The starting design is a 68-residue minibinder set against a glutathione peroxidase from an Actinomycetota bacterium.

Target sequence: MTLKSIELKMIDGAKKTFADFSNGPVLVVNVASRCGLTPQYEALEELQKKYASKGFTVLGVPSGQFFQELADEQAISEYCSTTWGVTFPMTEKSKVNGRSRHALYKELVKAKDSSGKAGPVMWNFEKFLVLPTGEIKRFRPTTKPDDAAIIEAIEGAL

Starting binder sequence: DELIRALLSDDPYVASEAIQALLRNGSIAELEEALREFEKHARKGGADIRMLLFRFRDALRYKRRKNQ

A model of the two together, with the target as the first chain:
């Protein structure tokens, strides 16, 4: 409910709400262009290609808070598309931790991962699968996008 | 002392918060010292702690380049 009304400004300047993506499951992932975890972009795009026709969306959220992102949204967009072939939607560069974090992340970080732990975003490429029911499943940066747990959660919500 | 104790936590969320605070507020020299301590800690750590080690190194490299 509250998540769906959250406003998002997309990297291309478009204004949307979370509801625009959340008819099906949404995998929200904070990202950065200079992170050693950037090979995960490939697997994220493969998830998007495989499941998008069934309502699934990968939503990328660039953030500079881990000191590994480019300063310019055009540079971020160009890097992701030219290096990794990314076609999934991305927001403008946003804060994911701290007092001024984006309203979406204020809600997301309340979710516990499978070990029962919650807290601020750990690093780049933390994953939050928001189900149509409003349930949020949380996966640490080290969990690859094609992990069986992520795939099963997506497929169970299609 | 509290920040270093948090940095050396076995809970990766706690360690990560400490790394983020250090990156926000620390001088390069302070970050280099903290990284040395974290490297010792991370040798015995699990996958998440070792991931944080690589990310801390990368973030510090970026900050050094930005200061040049």
């Amino acid at each position: 409910m509250t998540l769906k009304s959250i406003e998002l400004k997309m990297i291309d300047g478009a204004k949307k709400t979370f509801a625009d993506f959340s008819n099906g499951p949404v995998l929200v992932v904070n990202v950065a262009s200079r992170c050693g975890l950037t090979p995960q972009y490939e697997a994220l795009e493969e998830l998007q290609k495989k499941y998008a026709s069934k309502g699934f969306t990968v939503l990328g959220v660039p953030s500079g808070q881990f000191f590994q992102e480019l300063a310019d949204e055009q540079a971020i967009s160009e890097y992701c598309s030219t290096t990794w072939g990314v076609t999934f939607p991305m927001t403008e560069k946003s804060k994911v931790n701290g007092r001024s974090r984006h309203a979406l992340y204020k809600e997301l970080v309340k979710a516990k991962d499978s070990s029962g732990k919650a807290g601020p975003v750990m690093w780049n490429f933390e994953k939050f699968l928001v189900l149509p029911t409003g349930e949020i499943k949380r996966f640490r940066p080290t969990t690859k996008p094609d992990d069986a747990a992520i795939i099963e959660a997506i497929e169970g919500a299609l | 002392d509290e920040l270093i104790r948090a940095l050396l936590s076995d809970d990766p969320y706690v360690a990560s918060e400490a790394i983020q605070a250090l990156l926000r507020n620390g001088s390069i020299a302070e970050l280099e010292e903290a990284l040395r301590e974290f490297e010792k800690h991370a040798r015995k750590g699990g996958a998440d702690i070792r991931m944080l080690l690589f990310r801390f190194r990368d973030a510090l490299r970026y900050k050094r380049r930005k200061n040049q």

All structures and outcomes here are computed predictions, and none comes from an experiment.

The binder lays helices 2 and 4 across a surface made mostly of loops. On helix 2, Pro12, Tyr13 and Ser16 gather around target Met122, while Gln20 and Leu23 meet target Phe66 and Phe67. Binder Ile19, Met51, Leu52 and Arg55 surround target Trp123. Salt bridges join binder Asp11 to target Lys117 and binder Asp48 to target Arg140. Each design mutates the current lead, the best binder so far, and is compared with it.

## Design 1

Problem: What does F54H/R55E, on helix 4, do to the starting design?

Solution: The modelled interaction gets stronger, and this becomes the current lead. Binder Arg55 lay against target Gly36 and Trp123. Glu55 keeps the tryptophan contact and hydrogen-bonds to the target's Gly36 backbone and Gln68. Binder His54 only grazes Gly36, where Phe54 had no steady partner. The new bonds are the likelier cause, though the two mutations are not tested separately.

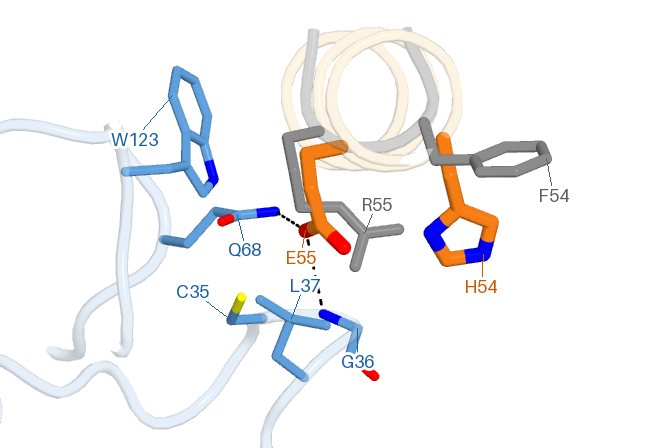
F54H/R55E near target Gly36, Gln68 and Trp123, with old side chains in gray, new ones in orange and target residues in blue. Dashes in these pictures mark polar contacts in a single prediction; a bond that most other predictions lack is treated as absent in the text.

## Design 2

Problem: How does R65N, late in helix 4, fare?

Solution: It is predicted to be neutral and is not kept. Binder Arg65 sits near the similarly charged target Arg34, whereas Asn65 makes no lasting contact. Any repulsion there apparently costs little.

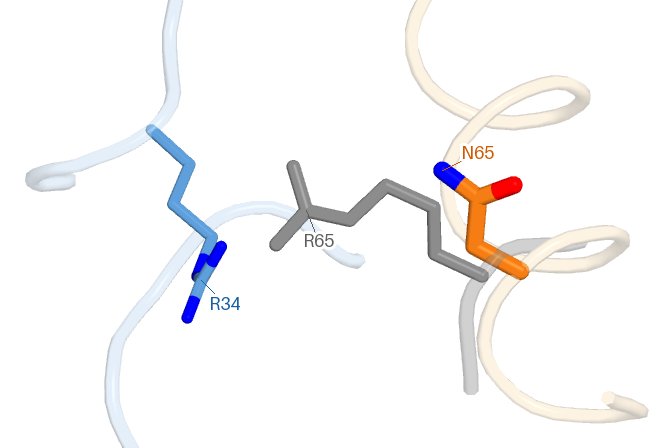
R65N beside target Arg34.

## Design 3

Problem: What follows from P12A/Y13R on helix 2?

Solution: The calculation disfavors the pair. Binder Ala12 keeps little of proline's contact with target Met122. Binder Tyr13 touched that methionine and hydrogen-bonded to target Glu126, but Arg13 lies against target Lys117 and Arg140, and both salt bridges disappear. Crowding of positive charges is a plausible cause.

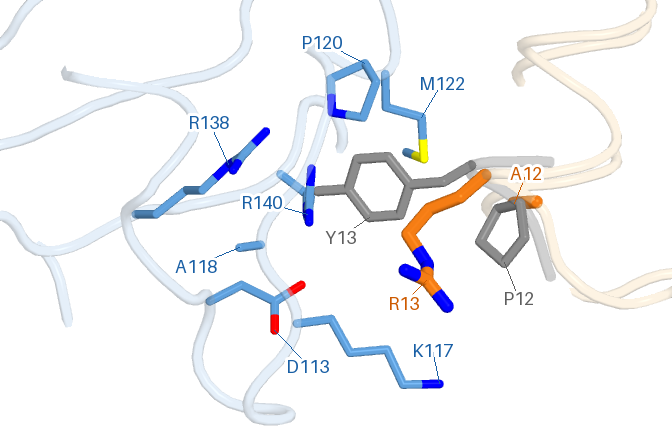
P12A/Y13R with target Lys117, Met122 and Arg140.

## Design 4

Problem: What happens with E55P in helix 4?

Solution: The predicted effect is strongly negative, and the binder can no longer be placed reliably. Proline cannot reproduce glutamate's hydrogen bonds to target Gly36 and Gln68, and it may also distort the helix.

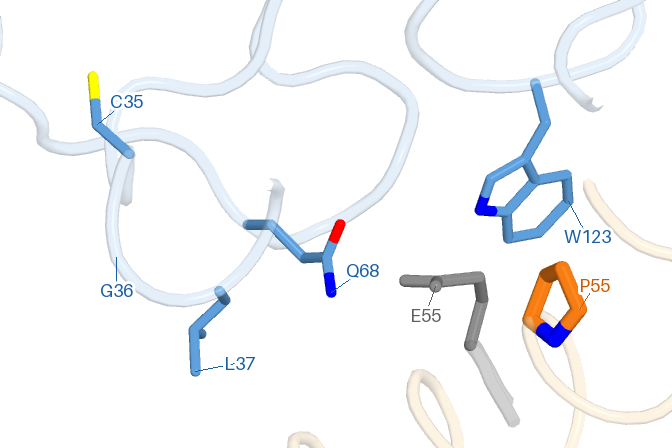
E55P with target Gly36, Gln68 and Trp123.

## Design 5

Problem: How does the longer polar side chain of S16Q perform on helix 2?

Solution: The modelled interaction gets weaker. Like serine, binder Gln16 hydrogen-bonds to the backbone of target Met122, and it now reaches target Phe66 and Trp123. Its neighbors gain bonds to the target backbone, but three binder-to-target contacts go: Asp11 to Lys117, Tyr13 to Glu126 (a hydrogen bond) and Ile19 to Trp123. The extra bulk seems to displace the surrounding side chains.

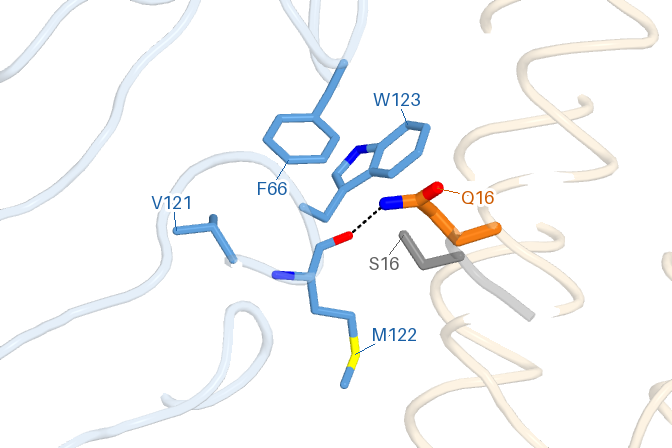
S16Q among target Phe66, Met122 and Trp123.

## Design 6

Problem: What is the effect of P12M/Y13H on helix 2?

Solution: The pair is predicted to be highly deleterious, and no trustworthy model of the complex emerges. The original residues both rested on target Met122, and histidine may be too short to replace tyrosine's bond to target Glu126. Neither mutation can be blamed alone.

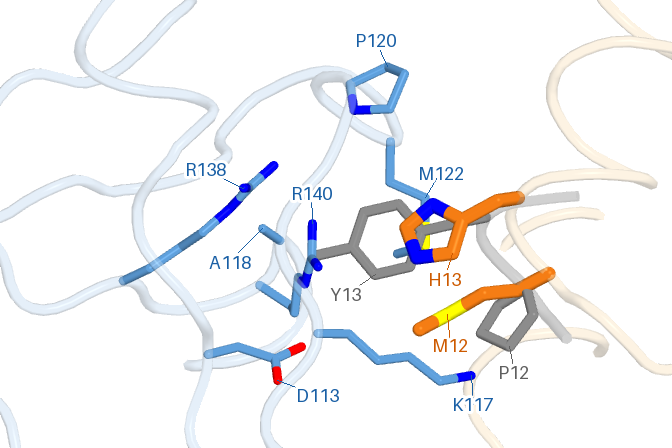
P12M/Y13H with target Lys117, Met122 and Arg138.

## Design 7

Problem: Does D58N, which removes a charge from helix 4, change anything?

Solution: The predicted effect is positive, and D58N joins the current lead. Binder Asp58 only brushed target Gly36 and Gln68, while Asn58 hydrogen-bonds to the backbone of target Arg34. An amide can donate a hydrogen bond where a carboxylate cannot, which may explain the gain.

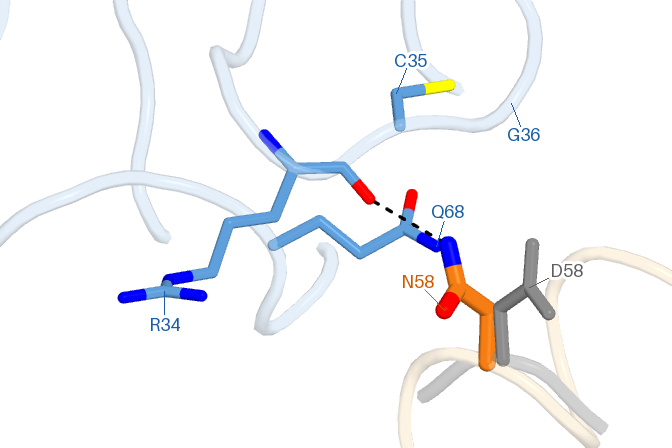
D58N near target Arg34, Gly36 and Gln68.

## Design 8

Problem: What does P12A do by itself?

Solution: The modelled interaction stays about the same, so proline remains. Either residue rests on target Met122, although the variant loses binder Asn58's bond to target Arg34. This points to Y13R as the main liability in design 3, though the current lead has changed since then.

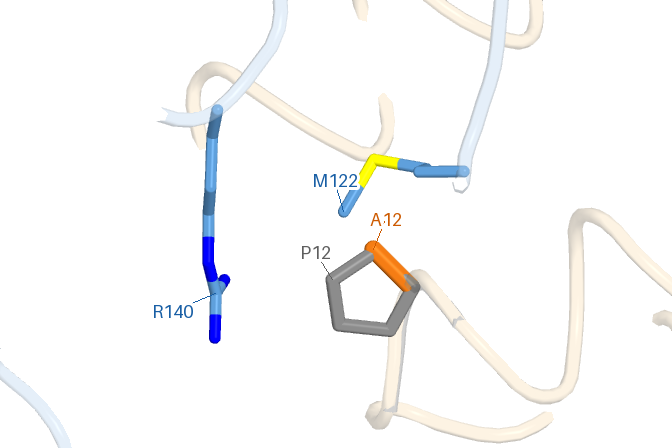
P12A with target Met122 and Arg140.

## Design 9

Problem: How does I19L, a swap of isomers on helix 2, turn out?

Solution: It is strongly disfavored by the calculation. Both side chains touch target Trp123, and the variant even adds hydrogen bonds from binder Tyr13 to target Asp113 and binder Glu55 to target Trp123. The contacts do not explain this result.

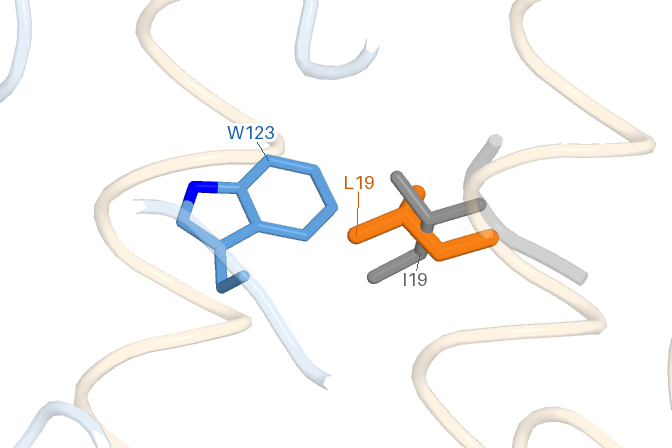
I19L against target Trp123.

## Design 10

Problem: What happens when E55Q turns the acid into an amide?

Solution: The modelled interaction gets much weaker. Binder Gln55 hydrogen-bonds to target Gln68 and Trp123 but lacks glutamate's bond to the target's Gly36 backbone. Binder Asn58 and Tyr62 also lose contacts with target Arg34. Since the two side chains are nearly the same size, the carboxylate itself appears to matter.

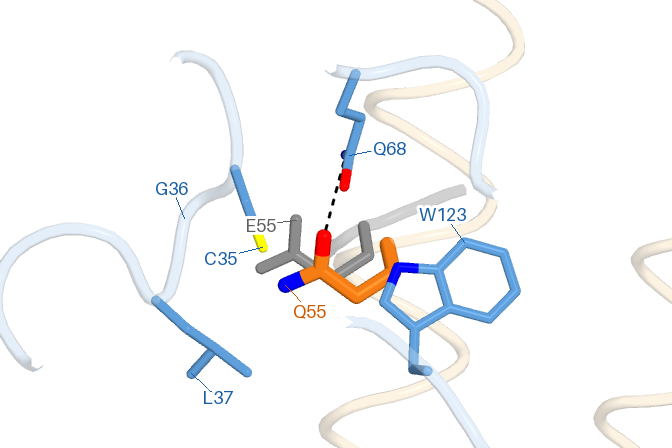
E55Q near target Gly36, Gln68 and Trp123.

## Design 11

Problem: And what of E55N, a shorter amide?

Solution: It is predicted to be deleterious. Binder Asn55 still touches target Trp123 but bonds to neither Gly36 nor Gln68 of the target. Binder Asp48, Met51 and Asn58 each lose a contact, while Tyr13 gains some. The missing bonds probably matter, but they do not explain why the predicted loss is smaller than with glutamine.

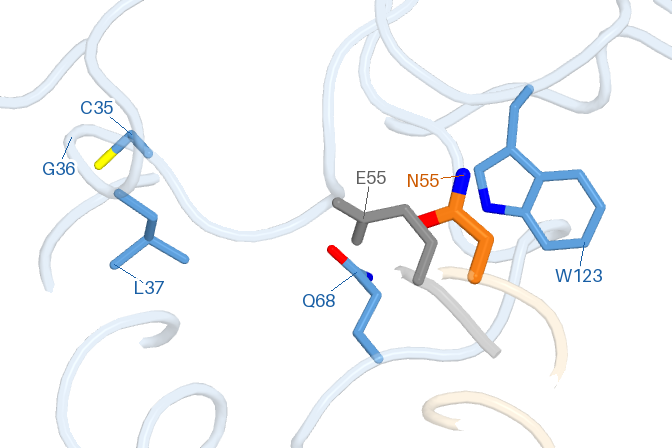
E55N beside target Gly36, Gln68 and Trp123.

## Design 12

Problem: How does Q20M, a nonpolar replacement on helix 2, fare?

Solution: The predicted effect is negative. Methionine lies against target Phe66 as glutamine did, so the local contacts offer no explanation. The visible loss is on the other helix, where binder Asn58 releases the backbone of target Arg34.

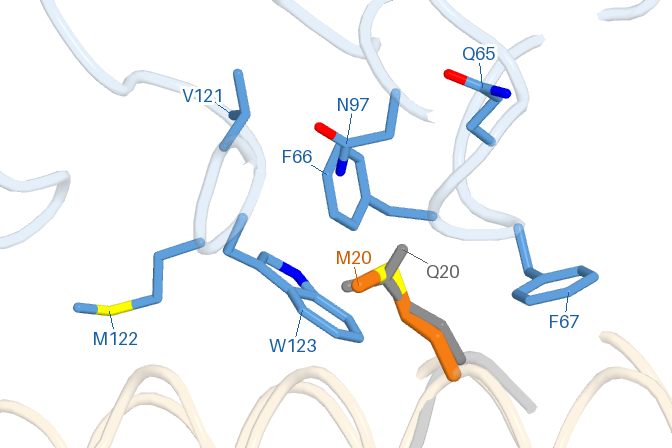
Q20M with target Phe66, Phe67 and Asn97.

## Design 13

Problem: What comes of Q20N/L52H, which alters both helices?

Solution: The calculation heavily disfavors it and finds no dependable binding position. Binder Gln20 had leaned on target Phe66, and binder Leu52 on target Trp123. Shortening the first or making the second polar could spoil that packing, but their effects cannot be separated.

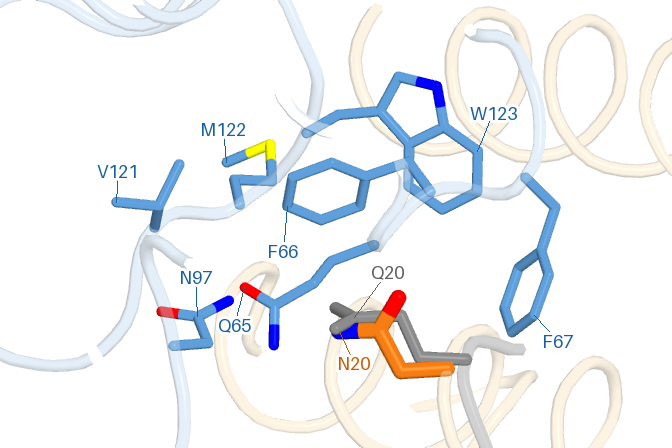
Q20N, with the variant laid onto the earlier design's pose, near target Phe66, Phe67 and Asn97.

## Design 14

Problem: What does L23M do on helix 2?

Solution: It is predicted to be beneficial and is carried forward. Leucine and methionine both contact target Phe67. The longer, more flexible chain may fit the ring better, although no new contact accounts for the gain.

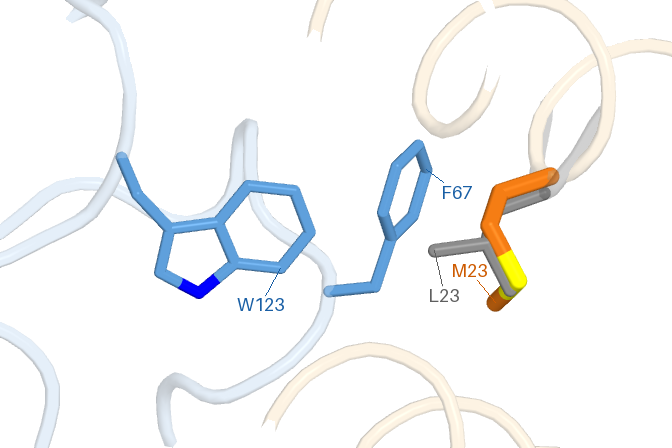
L23M with target Phe67 and Trp123.

## Design 15

Problem: How does the ring introduced by E55H perform?

Solution: The modelled interaction becomes far weaker. Binder His55 stays against target Trp123 but makes none of glutamate's bonds to target Gly36 and Gln68. Binder Gln20 and Arg24 also leave target Phe67. New hydrogen bonds from helix 2 to target Arg138 and Asn97 apparently cannot compensate.

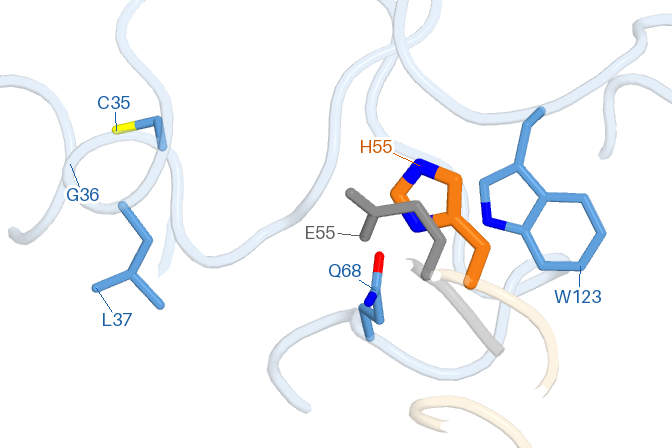
E55H among target Gly36, Gln68 and Trp123.

## Design 16

Problem: What is the result of L52M on helix 4?

Solution: A large negative effect is predicted. Binder Leu52 presses against target Trp123, whereas Met52 finds no stable partner on the target. Leucine's branched shape probably matters here, beyond its being hydrophobic.

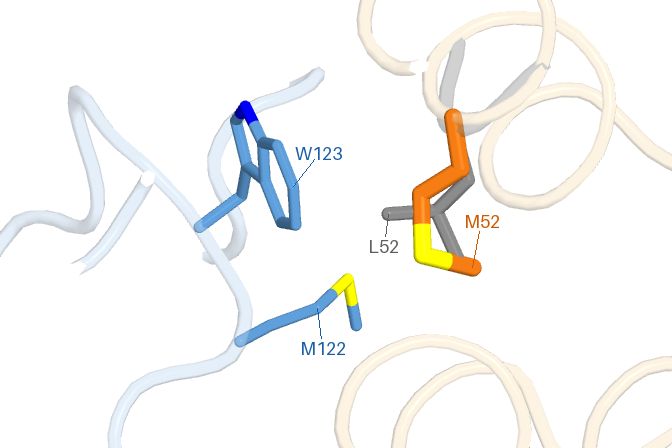
L52M near target Met122 and Trp123.

## Design 17

Problem: Does A47E, on helix 4, make a difference?

Solution: The mutation is predicted to be neutral, and the current lead stands. Binder Ala47 hardly reaches target Thr142. Glu47 makes fuller contact but forms no hydrogen bond or salt bridge, which may be why it adds nothing.

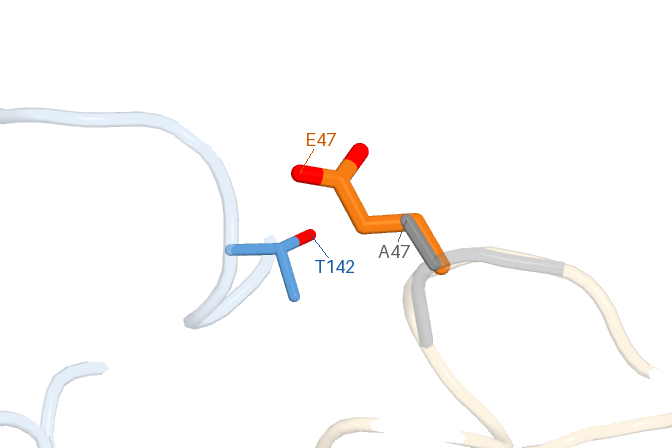
A47E beside target Thr142.

## Design 18

Problem: What happens when M51S puts a small polar residue on helix 4?

Solution: The calculation disfavors it. Binder Met51 nestles among target Leu37, Trp123, Pro141 and Thr142, while serine only skims Leu37 and Thr142. This likely leaves a largely nonpolar hollow unfilled.

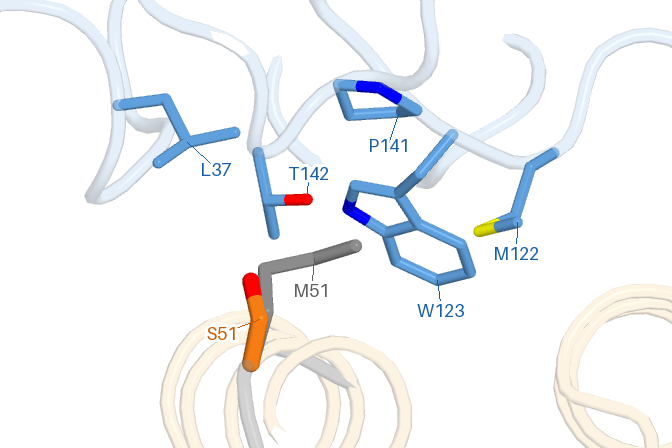
M51S among target Leu37, Trp123, Pro141 and Thr142.

## Design 19

Problem: How does Y62I, late in helix 4, turn out?

Solution: The modelled interaction gets stronger, and the mutation is kept. Binder Tyr62 lay against target Arg34 and hydrogen-bonded to it. Ile62 gives up that bond but touches both Arg34 and Gln68 of the target, suggesting that a compact fit is worth more here than the hydroxyl.

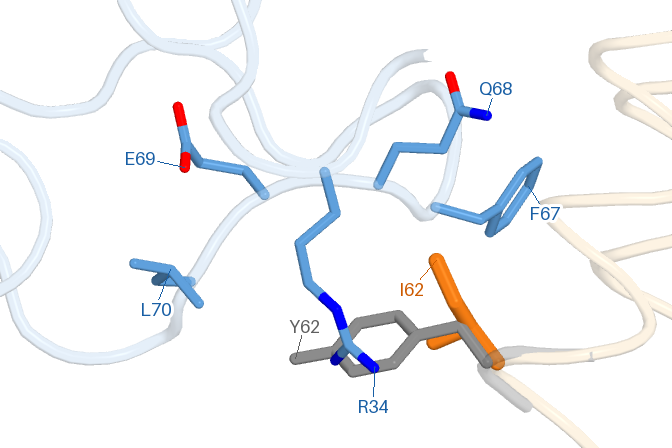
Y62I with target Arg34, Phe67 and Gln68.

## The final design

Design 19 is the best overall. It carries L23M/F54H/R55E/D58N/Y62I, its interface is modelled with confidence, and the calculation favors it far above the start.

Final binder sequence: DELIRALLSDDPYVASEAIQALMRNGSIAELEEALREFEKHARKGGADIRMLLHEFRNALRIKRRKNQ

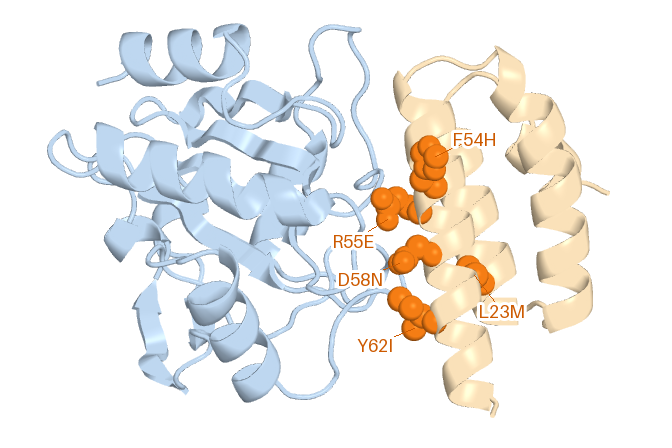
The whole final complex, with the target in pale blue, the binder in pale orange and the side chains that differ from the start as orange spheres.

## What this target wants

The predictions favor a closely fitted hydrophobic cluster around target Trp123, made of binder Ile19, Met51 and Leu52. Even the conservative I19L and L52M carry large predicted penalties, and serine at position 51 is also disfavored.

Beside that cluster, they favor glutamate at binder position 55, the only residue tried there that bonds to the backbone of target Gly36. Arginine, glutamine, asparagine, histidine and proline all appear in less favored designs. Further along helix 4, asparagine is preferred to aspartate at 58, although its bond to target Arg34 is not a steady feature of the final model, and isoleucine is preferred to tyrosine at 62. The mutations tried at 47 and 65 make little difference.

On helix 2, the calculation favors a small serine at 16 against the backbone of target Met122, tyrosine at 13 reaching target Glu126, and glutamine at 20 with methionine at 23 over target Phe66 and Phe67. Position 12 accepts proline or alanine. The favored designs keep binder Asp11 and Asp48 facing target Lys117 and Arg140, and avoid adding positive charge between those two basic residues.